# Reading a minibinder's interface with VP0538

The target, the uncharacterized response regulatory protein VP0538 from Vibrio parahaemolyticus serotype O3:K6, has this sequence: MLTALVIDDEQFAREELAELLDETGQVEVVGDASNAILGLKKINELKPDVVFLDIQMPQVTGIELLGMLDPETMPYVVFVTAYDQYAIQAFEDNAFDYLLKPVDPCRLNKTVKRLNKVISQSALTQQLSAITPDTLDQIPCIGHNRIVIMATETVECAYSDISGVHVRSTSQTASTQLTLKTLEEKTPLVRCHRQYLVSIKAISEIKLLENGLAEIITKTGFEIPVSRRYLKVLKEMLGISH

The starting design is a 73-residue minibinder: SDWFIDRLIRFIENQEFFKDIVQGNEELRKAFRKLKEDDSDEDLEEFLDALRKHAAGDELAMDFVDVIEMMRR

A model of the two together, with the target as the first chain:
Amino acid sequence: MLTALVIDDEQFAREELAELLDETGQVEVVGDASNAILGLKKINELKPDVVFLDIQMPQVTGIELLGMLDPETMPYVVFVTAYDQYAIQAFEDNAFDYLLKPVDPCRLNKTVKRLNKVISQSALTQQLSAITPDTLDQIPCIGHNRIVIMATETVECAYSDISGVHVRSTSQTASTQLTLKTLEEKTPLVRCHRQYLVSIKAISEIKLLENGLAEIITKTGFEIPVSRRYLKVLKEMLGISH
Amino acid sequence: SDWFIDRLIRFIENQEFFKDIVQGNEELRKAFRKLKEDDSDEDLEEFLDALRKHAAGDELAMDFVDVIEMMRR
């Protein structure tokens, strides 16, 4: 049973969507919120599988709420709005889906079926990870209509953004349900930024920038930021004393 | 997590309501600039104290302080 949070400034909208979600028989609404700030609180407290999120709210919009979410732990996000123009923006922000008000029950059922499918695939990926040894020689990922298993030795970097955790090899990039913390702990990947891990073997050069910042260029030409906090540790690992 | 303070800074810089609150008060501007320069937990506490002091009458701002406190743990 999927757990859901409904965030909308209008009470009738929250109640209507909660009834539609209950009628699917596949979703448990575990809470609601009348604004984005309270929504952030409840996401952290309830840790729902999915958030149904109105874009147009007073003071703080649904899109602005996304900026505060941790990409490693955030729920799936489905925008719910009265305006078509947000469809393009929602996909650029990597929302899972976009629903127009008034919410059509058939369209909602499609979204819920897709959520269940993706969550089932993510659970399988996590189960495959759990049966591997203490170190990961292969990283289970989700690709277009498939599970992609990447050899760790081919991985140049891993990073997080609003859409989740991504693993980039020499040939492709795919999403994973593993956290950057788990990847850091179980692979040779080294943290170089709050949102980035890099393979030492994949580093081609490190450009030193102003203010103690740096940029890694990988052997395939990918650019990775290095924050001040991690630059010293990275230099030590490479045998660079300065 | 380590991303929290960075995301908080970006949120405030791009969110009109909170940006206006910060820009409308000298102590808040100074505390926020200091947080952007160093992003330490100590600078975050100083910023939150300034926000409590200067936005105490604004319910949304006080809820935001509470959420920041909860999320940083």
């Amino acid at each position: 049973m999927l757990t859901a949070l409904v965030i909308d400034d209008e009470q009738f909208a929250r109640e209507e969507l909660a009834e539609l979600l209950d009628e699917t028989g596949q979703v448990e609404v575990v809470g609601d919120a009348s604004n984005a700030i309270l929504g952030l609180k409840k996401i952290n407290e309830l840790k729902p599988d999915v958030v149904f999120l109105d874009i147009q709210m007073p003071q703080v919009t649904g899109i602005e709420l996304l900026g505060m979410l941790d990409p490693e732990t955030m729920p799936y996000v489905v925008f719910v709005t009265a305006y078509d123009q947000y469809a393009i923006q929602a996909f650029e922000d990597n929302a899972f889906d976009y629903l127009l008000k008034p919410v059509d029950p058939c369209r909602l059922n499609k979204t819920v079926k897709r959520l269940n499918k993706v969550i089932s695939q993510s659970a399988l990926t996590q189960q495959l990870s759990a049966i591997t040894p203490d170190t990961l020689d292969q990283i289970p990922c989700i690709g277009h209509n498939r599970i992609v298993i990447m050899a760790t030795e081919t991985v140049e970097c891993a990073y997080s953004d609003i859409s989740g955790v991504h693993v980039r090899s020499t040939s492709q990039t795919a999403s994973t349900q593993l956290t950057l913390k788990t990847l850091e702990e179980k692979t040779p990947l080294v943290r170089c930024h709050r949102q980035y891990l890099v393979s030492i073997k994949a580093i081609s050069e490190i450009k030193l920038l102003e203010n103690g910042l740096a940029e890694i260029i990988t052997k395939t030409g990918f650019e990775i930021p290095v924050s001040r906090r991690y630059l010293k540790v990275l230099k030590e690992m490479l045998g660079i004393s300065h | 997590s380590d991303w929290f303070i960075d995301r908080l800074i970006r949120f405030i810089e791009n969110q009109e309501f909170f940006k206006d609150i910060v820009q409308g008060n000298e102590e808040l501007r100074k505390a926020f600039r200091k947080l952007k320069e160093d992003d330490s937990d100590e600078d975050l506490e100083e910023f939150l104290d300034a926000l409590r002091k200067h936005a105490a009458g604004d319910e949304l701002a006080m809820d935001f302080v509470d959420v920041i406190e909860m999320m940083r743990r």

The site on the target combines hydrophobic residues (Ile37, Val60, Met68) with polar and charged ones (Asn35, Lys41, Asn44, Glu45, Gln59, Glu64, Arg194). The binder faces it mainly with helices 1, 2 and 5. All structures and binding changes described here are computed, and none has been checked by experiment. Each trial mutates the running best, which at first is the starting design.

## 1. Phe18→Tyr

True or false: relative to the running best, Phe18→Tyr is predicted to favor binding? False; it is predicted to disfavor binding strongly.

Phe18, in the binder's helix 2, rests against the target's Ile37. With tyrosine there, the binder cannot be placed reliably on the target. The only addition is a hydroxyl, so this hydrophobic spot may lack either room for it or a hydrogen-bond partner. The mutation is dropped.

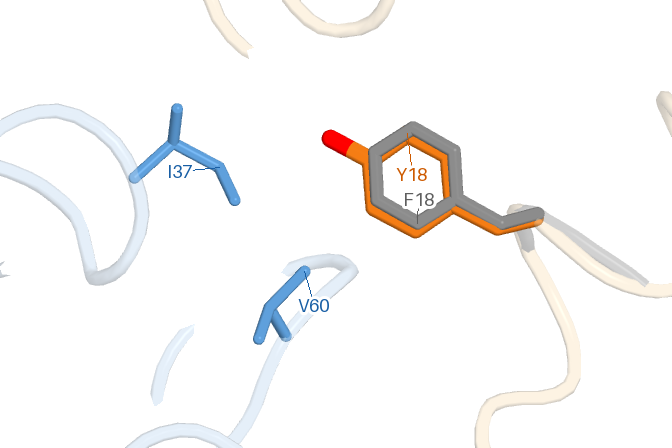
Phe18→Tyr near the target's Ile37 and Val60, with the variant laid onto the earlier pose; in close-ups the old side chain is gray, the new one orange and target residues blue. The close-ups each come from a single predicted structure, whose polar contacts are dashed; only those that persist from model to model count as bonds in the text.

## 2. Phe11→Ile

Would you rate Phe11→Ile as positive, negative or null for predicted affinity? Negative, most likely, and by a wide margin.

Phe11, in helix 1, lies across the target's Val60, Glu64 and Met68. The variant has no dependable binding arrangement. Isoleucine is also hydrophobic, but its shorter, branched shape probably cannot cover the same surface as a flat ring. Phe11 stays.

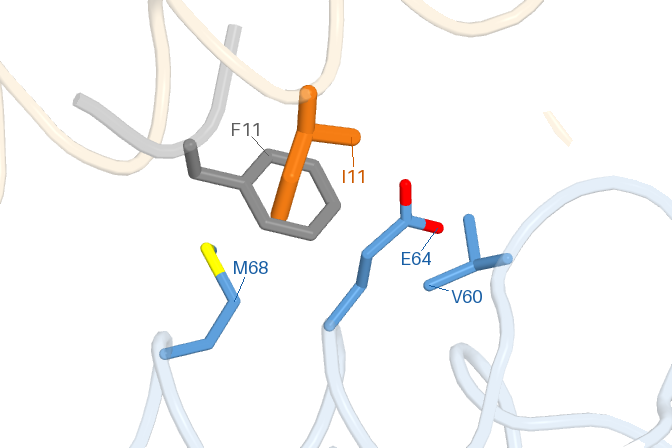
Phe11→Ile beside the target's Val60, Glu64 and Met68.

## 3. Arg7→Gln, Leu60→Val and Val67→Thr

What do Arg7→Gln, Leu60→Val and Val67→Thr together do to the modelled strength of the complex? They weaken it greatly.

Arg7, in helix 1, hydrogen-bonds to the backbone of the target's Leu69 and leans on Leu69 and Pro71. In helix 5, Leu60 touches the target's Ile37 and Gln59, and Val67 touches Ile37 and Lys41. The variant's placement is too uncertain to read new contacts. Shorter reach at binder positions 7 and 60, or added polarity at 67, could each be responsible. None is kept.

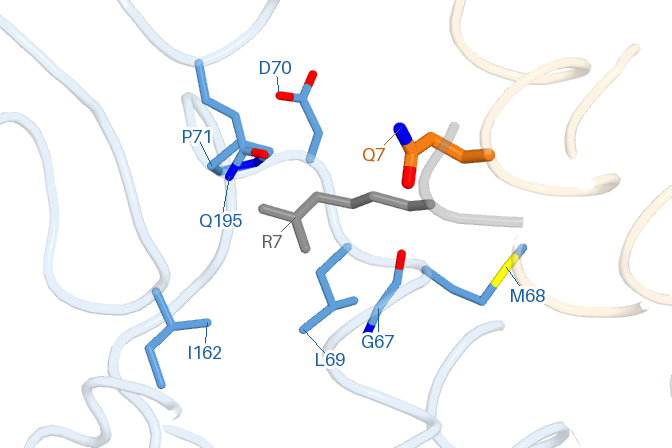
Arg7→Gln with the target's Gly67 through Pro71, Ile162 and Gln195.

## 4. Asp2→Ser, Trp3→Thr and Phe17→Met

Which way does predicted affinity move with Asp2→Ser, Trp3→Thr and Phe17→Met? Nowhere much; it stays put.

The binder's Asp2 only grazes the target's Arg194 and Arg229. Trp3, in helix 1, contacts Leu180, Arg194 and Gln195 and hydrogen-bonds to the Arg194 backbone. Neither replacement holds a steady contact, while Met17 in helix 2 meets the target's Gln59 as Phe17 does. Trp3 may matter less than its contacts suggest, although another mutation could be masking its loss. The running best is unchanged.

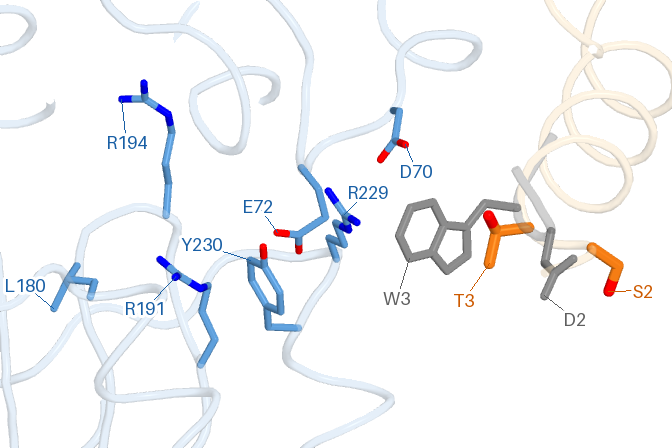
Trp3→Thr and Asp2→Ser near target residues including Leu180, Arg194, Arg229 and Tyr230.

## 5. Phe64→Asn

True or false: Phe64→Asn is expected to favor binding? False; it is expected to disfavor binding severely.

The binder's Phe64, in helix 5, sits against the target's Ile37. With asparagine, no trustworthy complex emerges. A small polar amide probably leaves that hydrophobic surface poorly covered, and it may unsettle the binder's own helix too. Phe64 is retained.

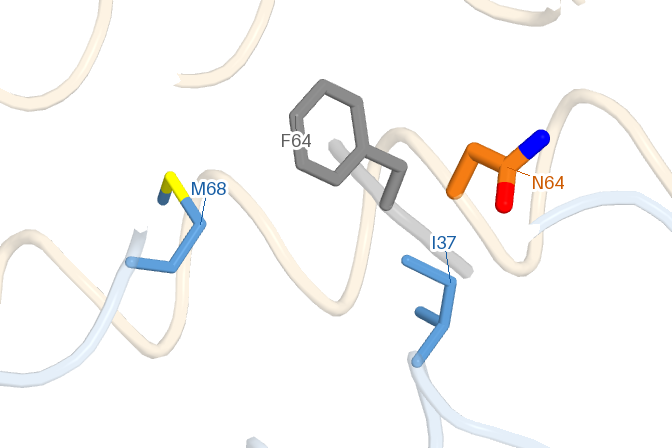
Phe64→Asn near the target's Ile37 and Met68, with the variant laid onto the earlier pose.

## 6. Glu37→Asp

Is Glu37→Asp positive, negative or null for computed affinity? Null, most likely.

The binder's Glu37, in helix 3, uses its backbone to hydrogen-bond with the target's Arg228. Aspartate keeps the charge but makes no lasting contact, which suggests that the bond contributes little. The mutation is not carried forward.

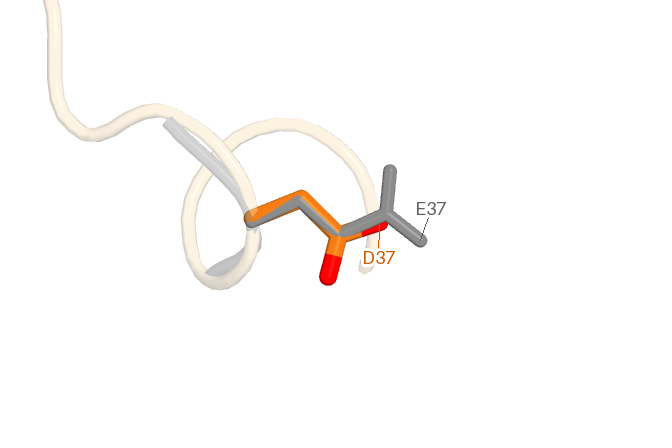
Glu37→Asp, with the old binder laid onto the new pose and no target residue near enough to draw.

## 7. Asp2→Asn

What does Asp2→Asn alone do to the predicted strength of the complex? Nothing notable.

Asp2, in the binder's opening loop, just brushes the target's Arg194 and Arg229, and Asn2 has no consistent partner. An acid near arginines looks useful, but this one is probably too loosely engaged for its charge to matter. The starting design remains the running best.

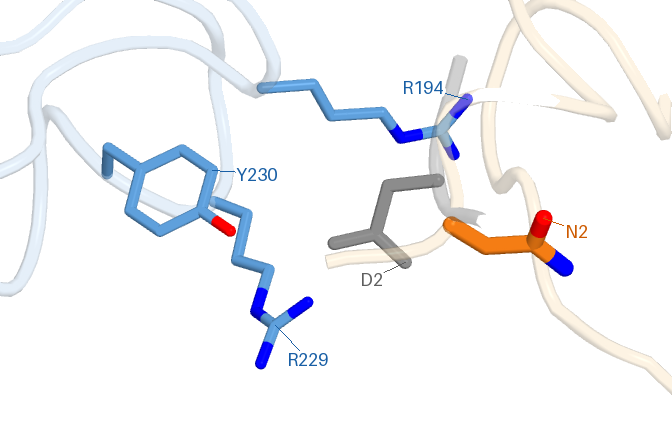
Asp2→Asn near the target's Arg194, Arg229 and Tyr230.

## 8. Met70→Tyr

In which direction does modelled affinity move with Met70→Tyr? Downward.

The binder's Met70, in helix 5, lies along the target's Lys41, Asn44 and Glu45. Tyrosine keeps Asn44 and Glu45 but loses Lys41. Elsewhere, the binder's Met71 gains the target's Leu40, while Phe4 parts from Met68 and Val67 from Ile37. A stiff ring in place of a flexible chain may nudge the binder off those hydrophobic contacts. Met70 stays.

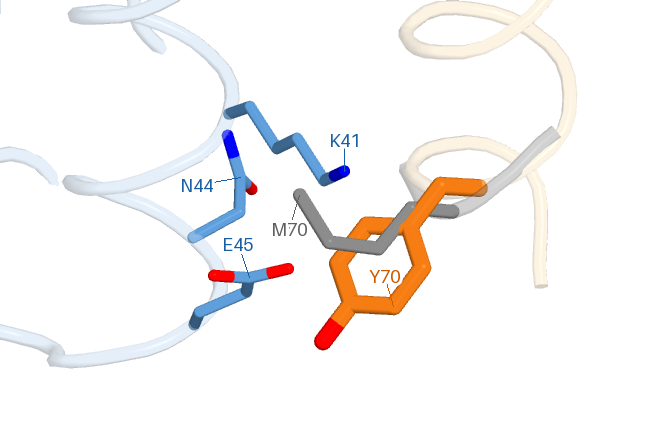
Met70→Tyr beside the target's Lys41, Asn44 and Glu45.

## 9. Phe11→Arg

True or false: Phe11→Arg would favor binding in the prediction? False; it would disfavor predicted binding heavily.

Phe11 covers the target's Val60, Glu64 and Met68, and the arginine variant finds no convincing way to dock. Arginine could in principle pair with Glu64, but it brings a charge between hydrophobic neighbors. Taken with the isoleucine result, this suggests a need for both phenylalanine's shape and its nonpolar character. The mutation is discarded.

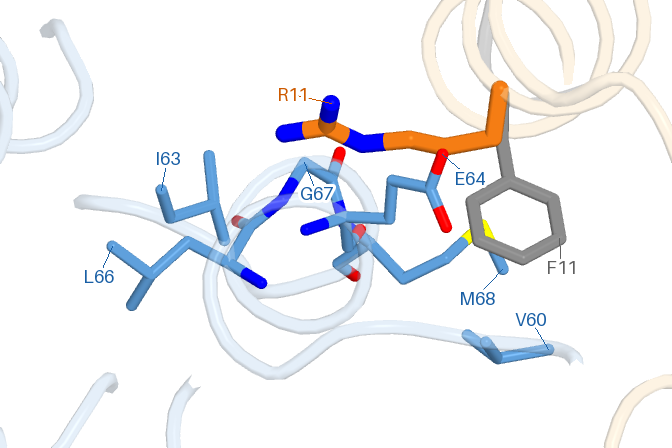
Phe11→Arg near target residues including Val60, Glu64 and Met68, with the variant laid onto the earlier pose.

## 10. Phe18→Asn

How would you rate Phe18→Asn for expected affinity: positive, negative or null? Most likely negative, and sharply so.

The ring that meets the target's Ile37 is gone, and the binder's position becomes uncertain. A larger and a smaller replacement have now both fared badly here. Each adds a polar group, so the spot probably calls for a fully nonpolar side chain. Phe18 remains.

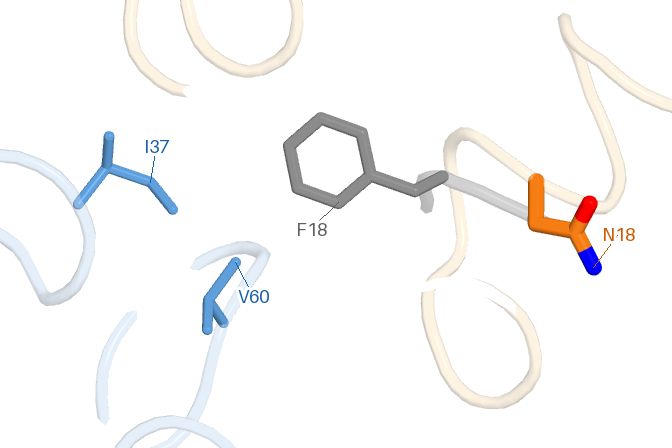
Phe18→Asn near the target's Ile37 and Val60, with the variant laid onto the earlier pose.

## 11. Asp6→Glu, Phe17→Tyr and Leu60→Met

What do Asp6→Glu, Phe17→Tyr and Leu60→Met do to the computed strength of the complex? They strengthen it.

The binder's Met60 keeps leucine's contacts with the target's Ile37 and Gln59 and also reaches Asn35. Tyr17 still meets Gln59. In helix 1, Asp6 skims the target's Arg194, whereas Glu6 makes no steady contact. The binder's Phe18 also gains the target's Val60, and Met71 gains Met68.

Methionine's longer, flexible chain may let the binder settle more closely, but no mutation is isolated, so the credit belongs to the set. All three enter the new running best.

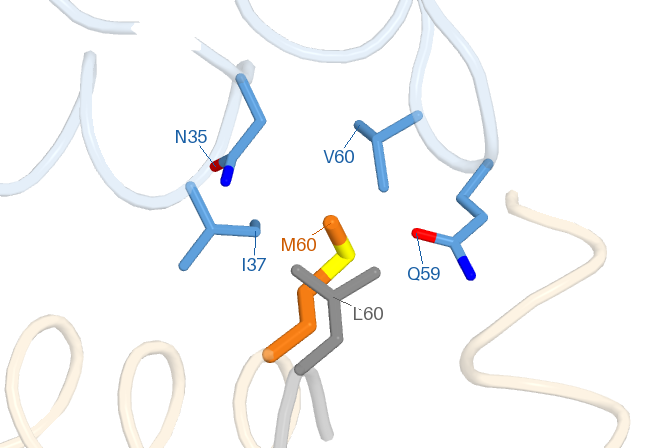
Leu60→Met among the target's Asn35, Ile37, Gln59 and Val60.

## 12. Asp66→Glu

Where does predicted affinity go with Asp66→Glu? It stays about where it is.

In the running best, Asp66 in helix 5 forms a salt bridge with the target's Lys41, and glutamate forms it too. The flexible lysine can presumably accommodate either length. The binder's Gln15 loses touch with the target's Val60, at no evident cost. Asp66 is kept.

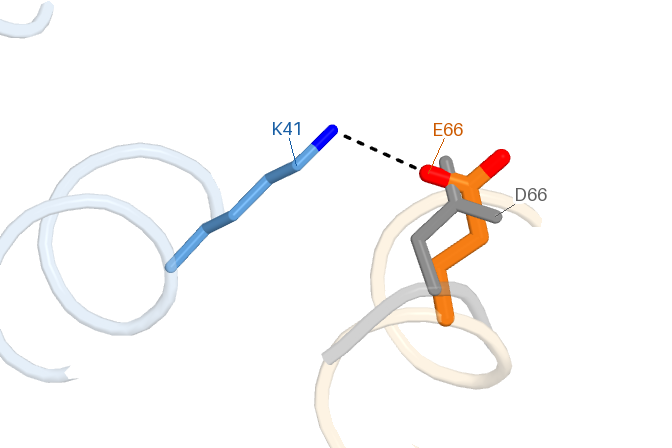
Asp66→Glu beside the target's Lys41.

## 13. Asp2→Asn, Tyr17→Arg and Val67→Gln

True or false: together, Asp2→Asn, Tyr17→Arg and Val67→Gln are predicted to favor binding? False; they are predicted to disfavor it greatly.

In the running best, Asp2 hardly reaches the target's Arg229, Tyr17 lies against Gln59, and Val67 contacts Leu40 and Lys41. The variant yields no reliable docked structure. Since Asp2→Asn alone makes little difference in trial 7, suspicion falls on the new charge at binder position 17 or the longer polar chain at 67. This trial cannot separate them, and the set is dropped.

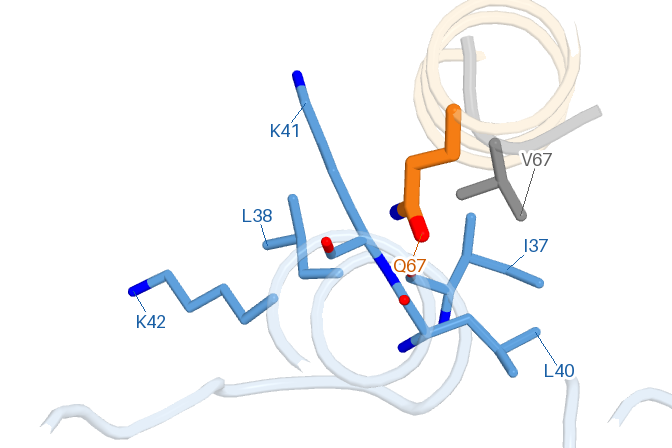
Val67→Gln near the target's Ile37, Leu38, Leu40, Lys41 and Lys42, with the variant laid onto the earlier pose.

## 14. Gln15→Thr

Is Gln15→Thr positive, negative or null for modelled affinity? Positive, most likely.

Gln15, in the loop between helices 1 and 2, touches the target's Val60 and Glu64 and hydrogen-bonds to Glu64 and the Gln59 backbone. Threonine still touches Val60 and Glu64 but gives up the hydrogen bonds. Meanwhile, the binder's Tyr17 gains a hydrogen bond to Gln59, and Val67 loses the target's Leu40.

The compact side chain may fit more snugly and let Tyr17 engage, while exposed hydrogen bonds often earn little because water competes for them. This variant becomes the running best.

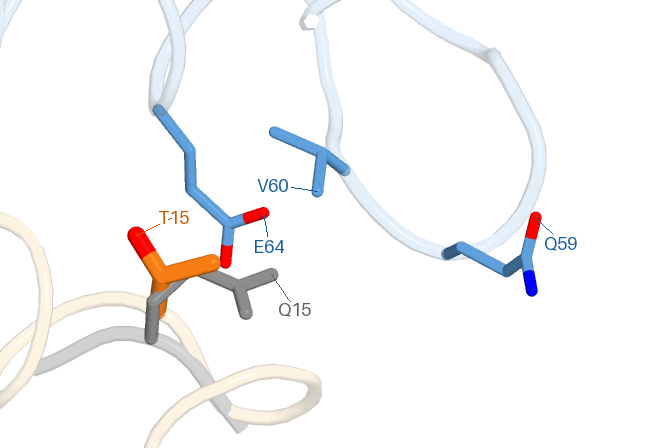
Gln15→Thr beside the target's Gln59, Val60 and Glu64.

## 15. Phe4→His, Phe11→Tyr and Tyr17→Trp

What do Phe4→His, Phe11→Tyr and Tyr17→Trp do to the predicted strength of the complex? They weaken it greatly.

Phe4, in helix 1, rests on the target's Met68, but His4 holds no steady contact. Tyr11 keeps Met68 while trading Val60 and Glu64 for Gly67. Trp17 adds Ile37 to its contacts with Gln59 and Val60, but loses the hydrogen bond to Gln59.

Elsewhere, the binder's Arg7 loses its hydrogen bond to the target's Met68 backbone and its contacts with Leu69 and Asp70. The binder's Met60 gains the target's Val60, and Asp63 forms a salt bridge with Lys41. These gains apparently cannot offset a loosened helix 1, though no single mutation can be blamed. None is kept.

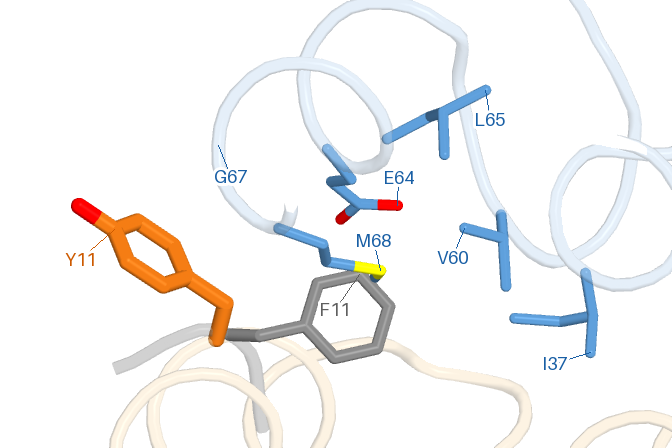
Phe11→Tyr among the target's Ile37, Val60, Glu64, Leu65, Gly67 and Met68.

## The resulting design

The best design overall comes from trial 14 and carries Asp6→Glu, Gln15→Thr, Phe17→Tyr and Leu60→Met. It is predicted to bind better than the start, with a confidently modelled interface.

Its sequence is: SDWFIERLIRFIENTEYFKDIVQGNEELRKAFRKLKEDDSDEDLEEFLDALRKHAAGDEMAMDFVDVIEMMRR

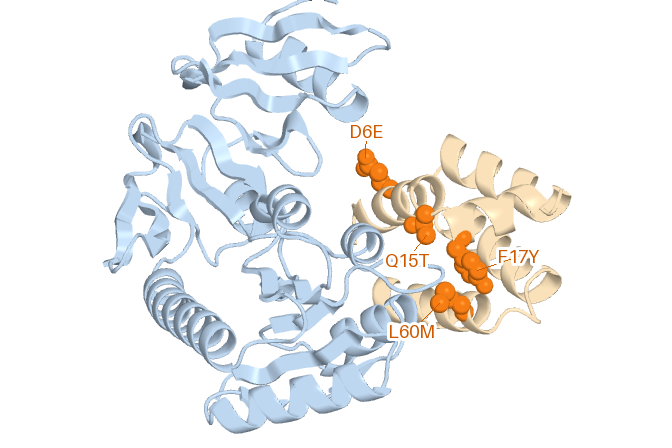
The whole final complex, with the target pale blue, the binder pale orange and the side chains that differ from the start as orange spheres.

## What this target wants

The predictions favor nonpolar cover over the target's Ile37, Val60 and Met68. The clearest support is for phenylalanine at binder positions 11, 18 and 64, where every single substitution tried brings a large predicted loss. The binder's Phe4, Leu8 and Met71 add cover on Met68, and Arg7 bonds to its backbone, though none of these is tested alone.

Around that center, the predictions favor compact threonine at binder position 15 and flexible methionine over tyrosine at 70. Tyr17 and Met60, beside the target's Gln59, are favored as part of a set. Either acid at binder position 66 pairs with the target's Lys41, while the changes tried at binder positions 2, 3 and 37 show little effect.

The main things to avoid are polar groups or smaller side chains at the three central phenylalanines. Polar replacements for the binder's Val67 also deserve caution, although they appear only alongside other mutations.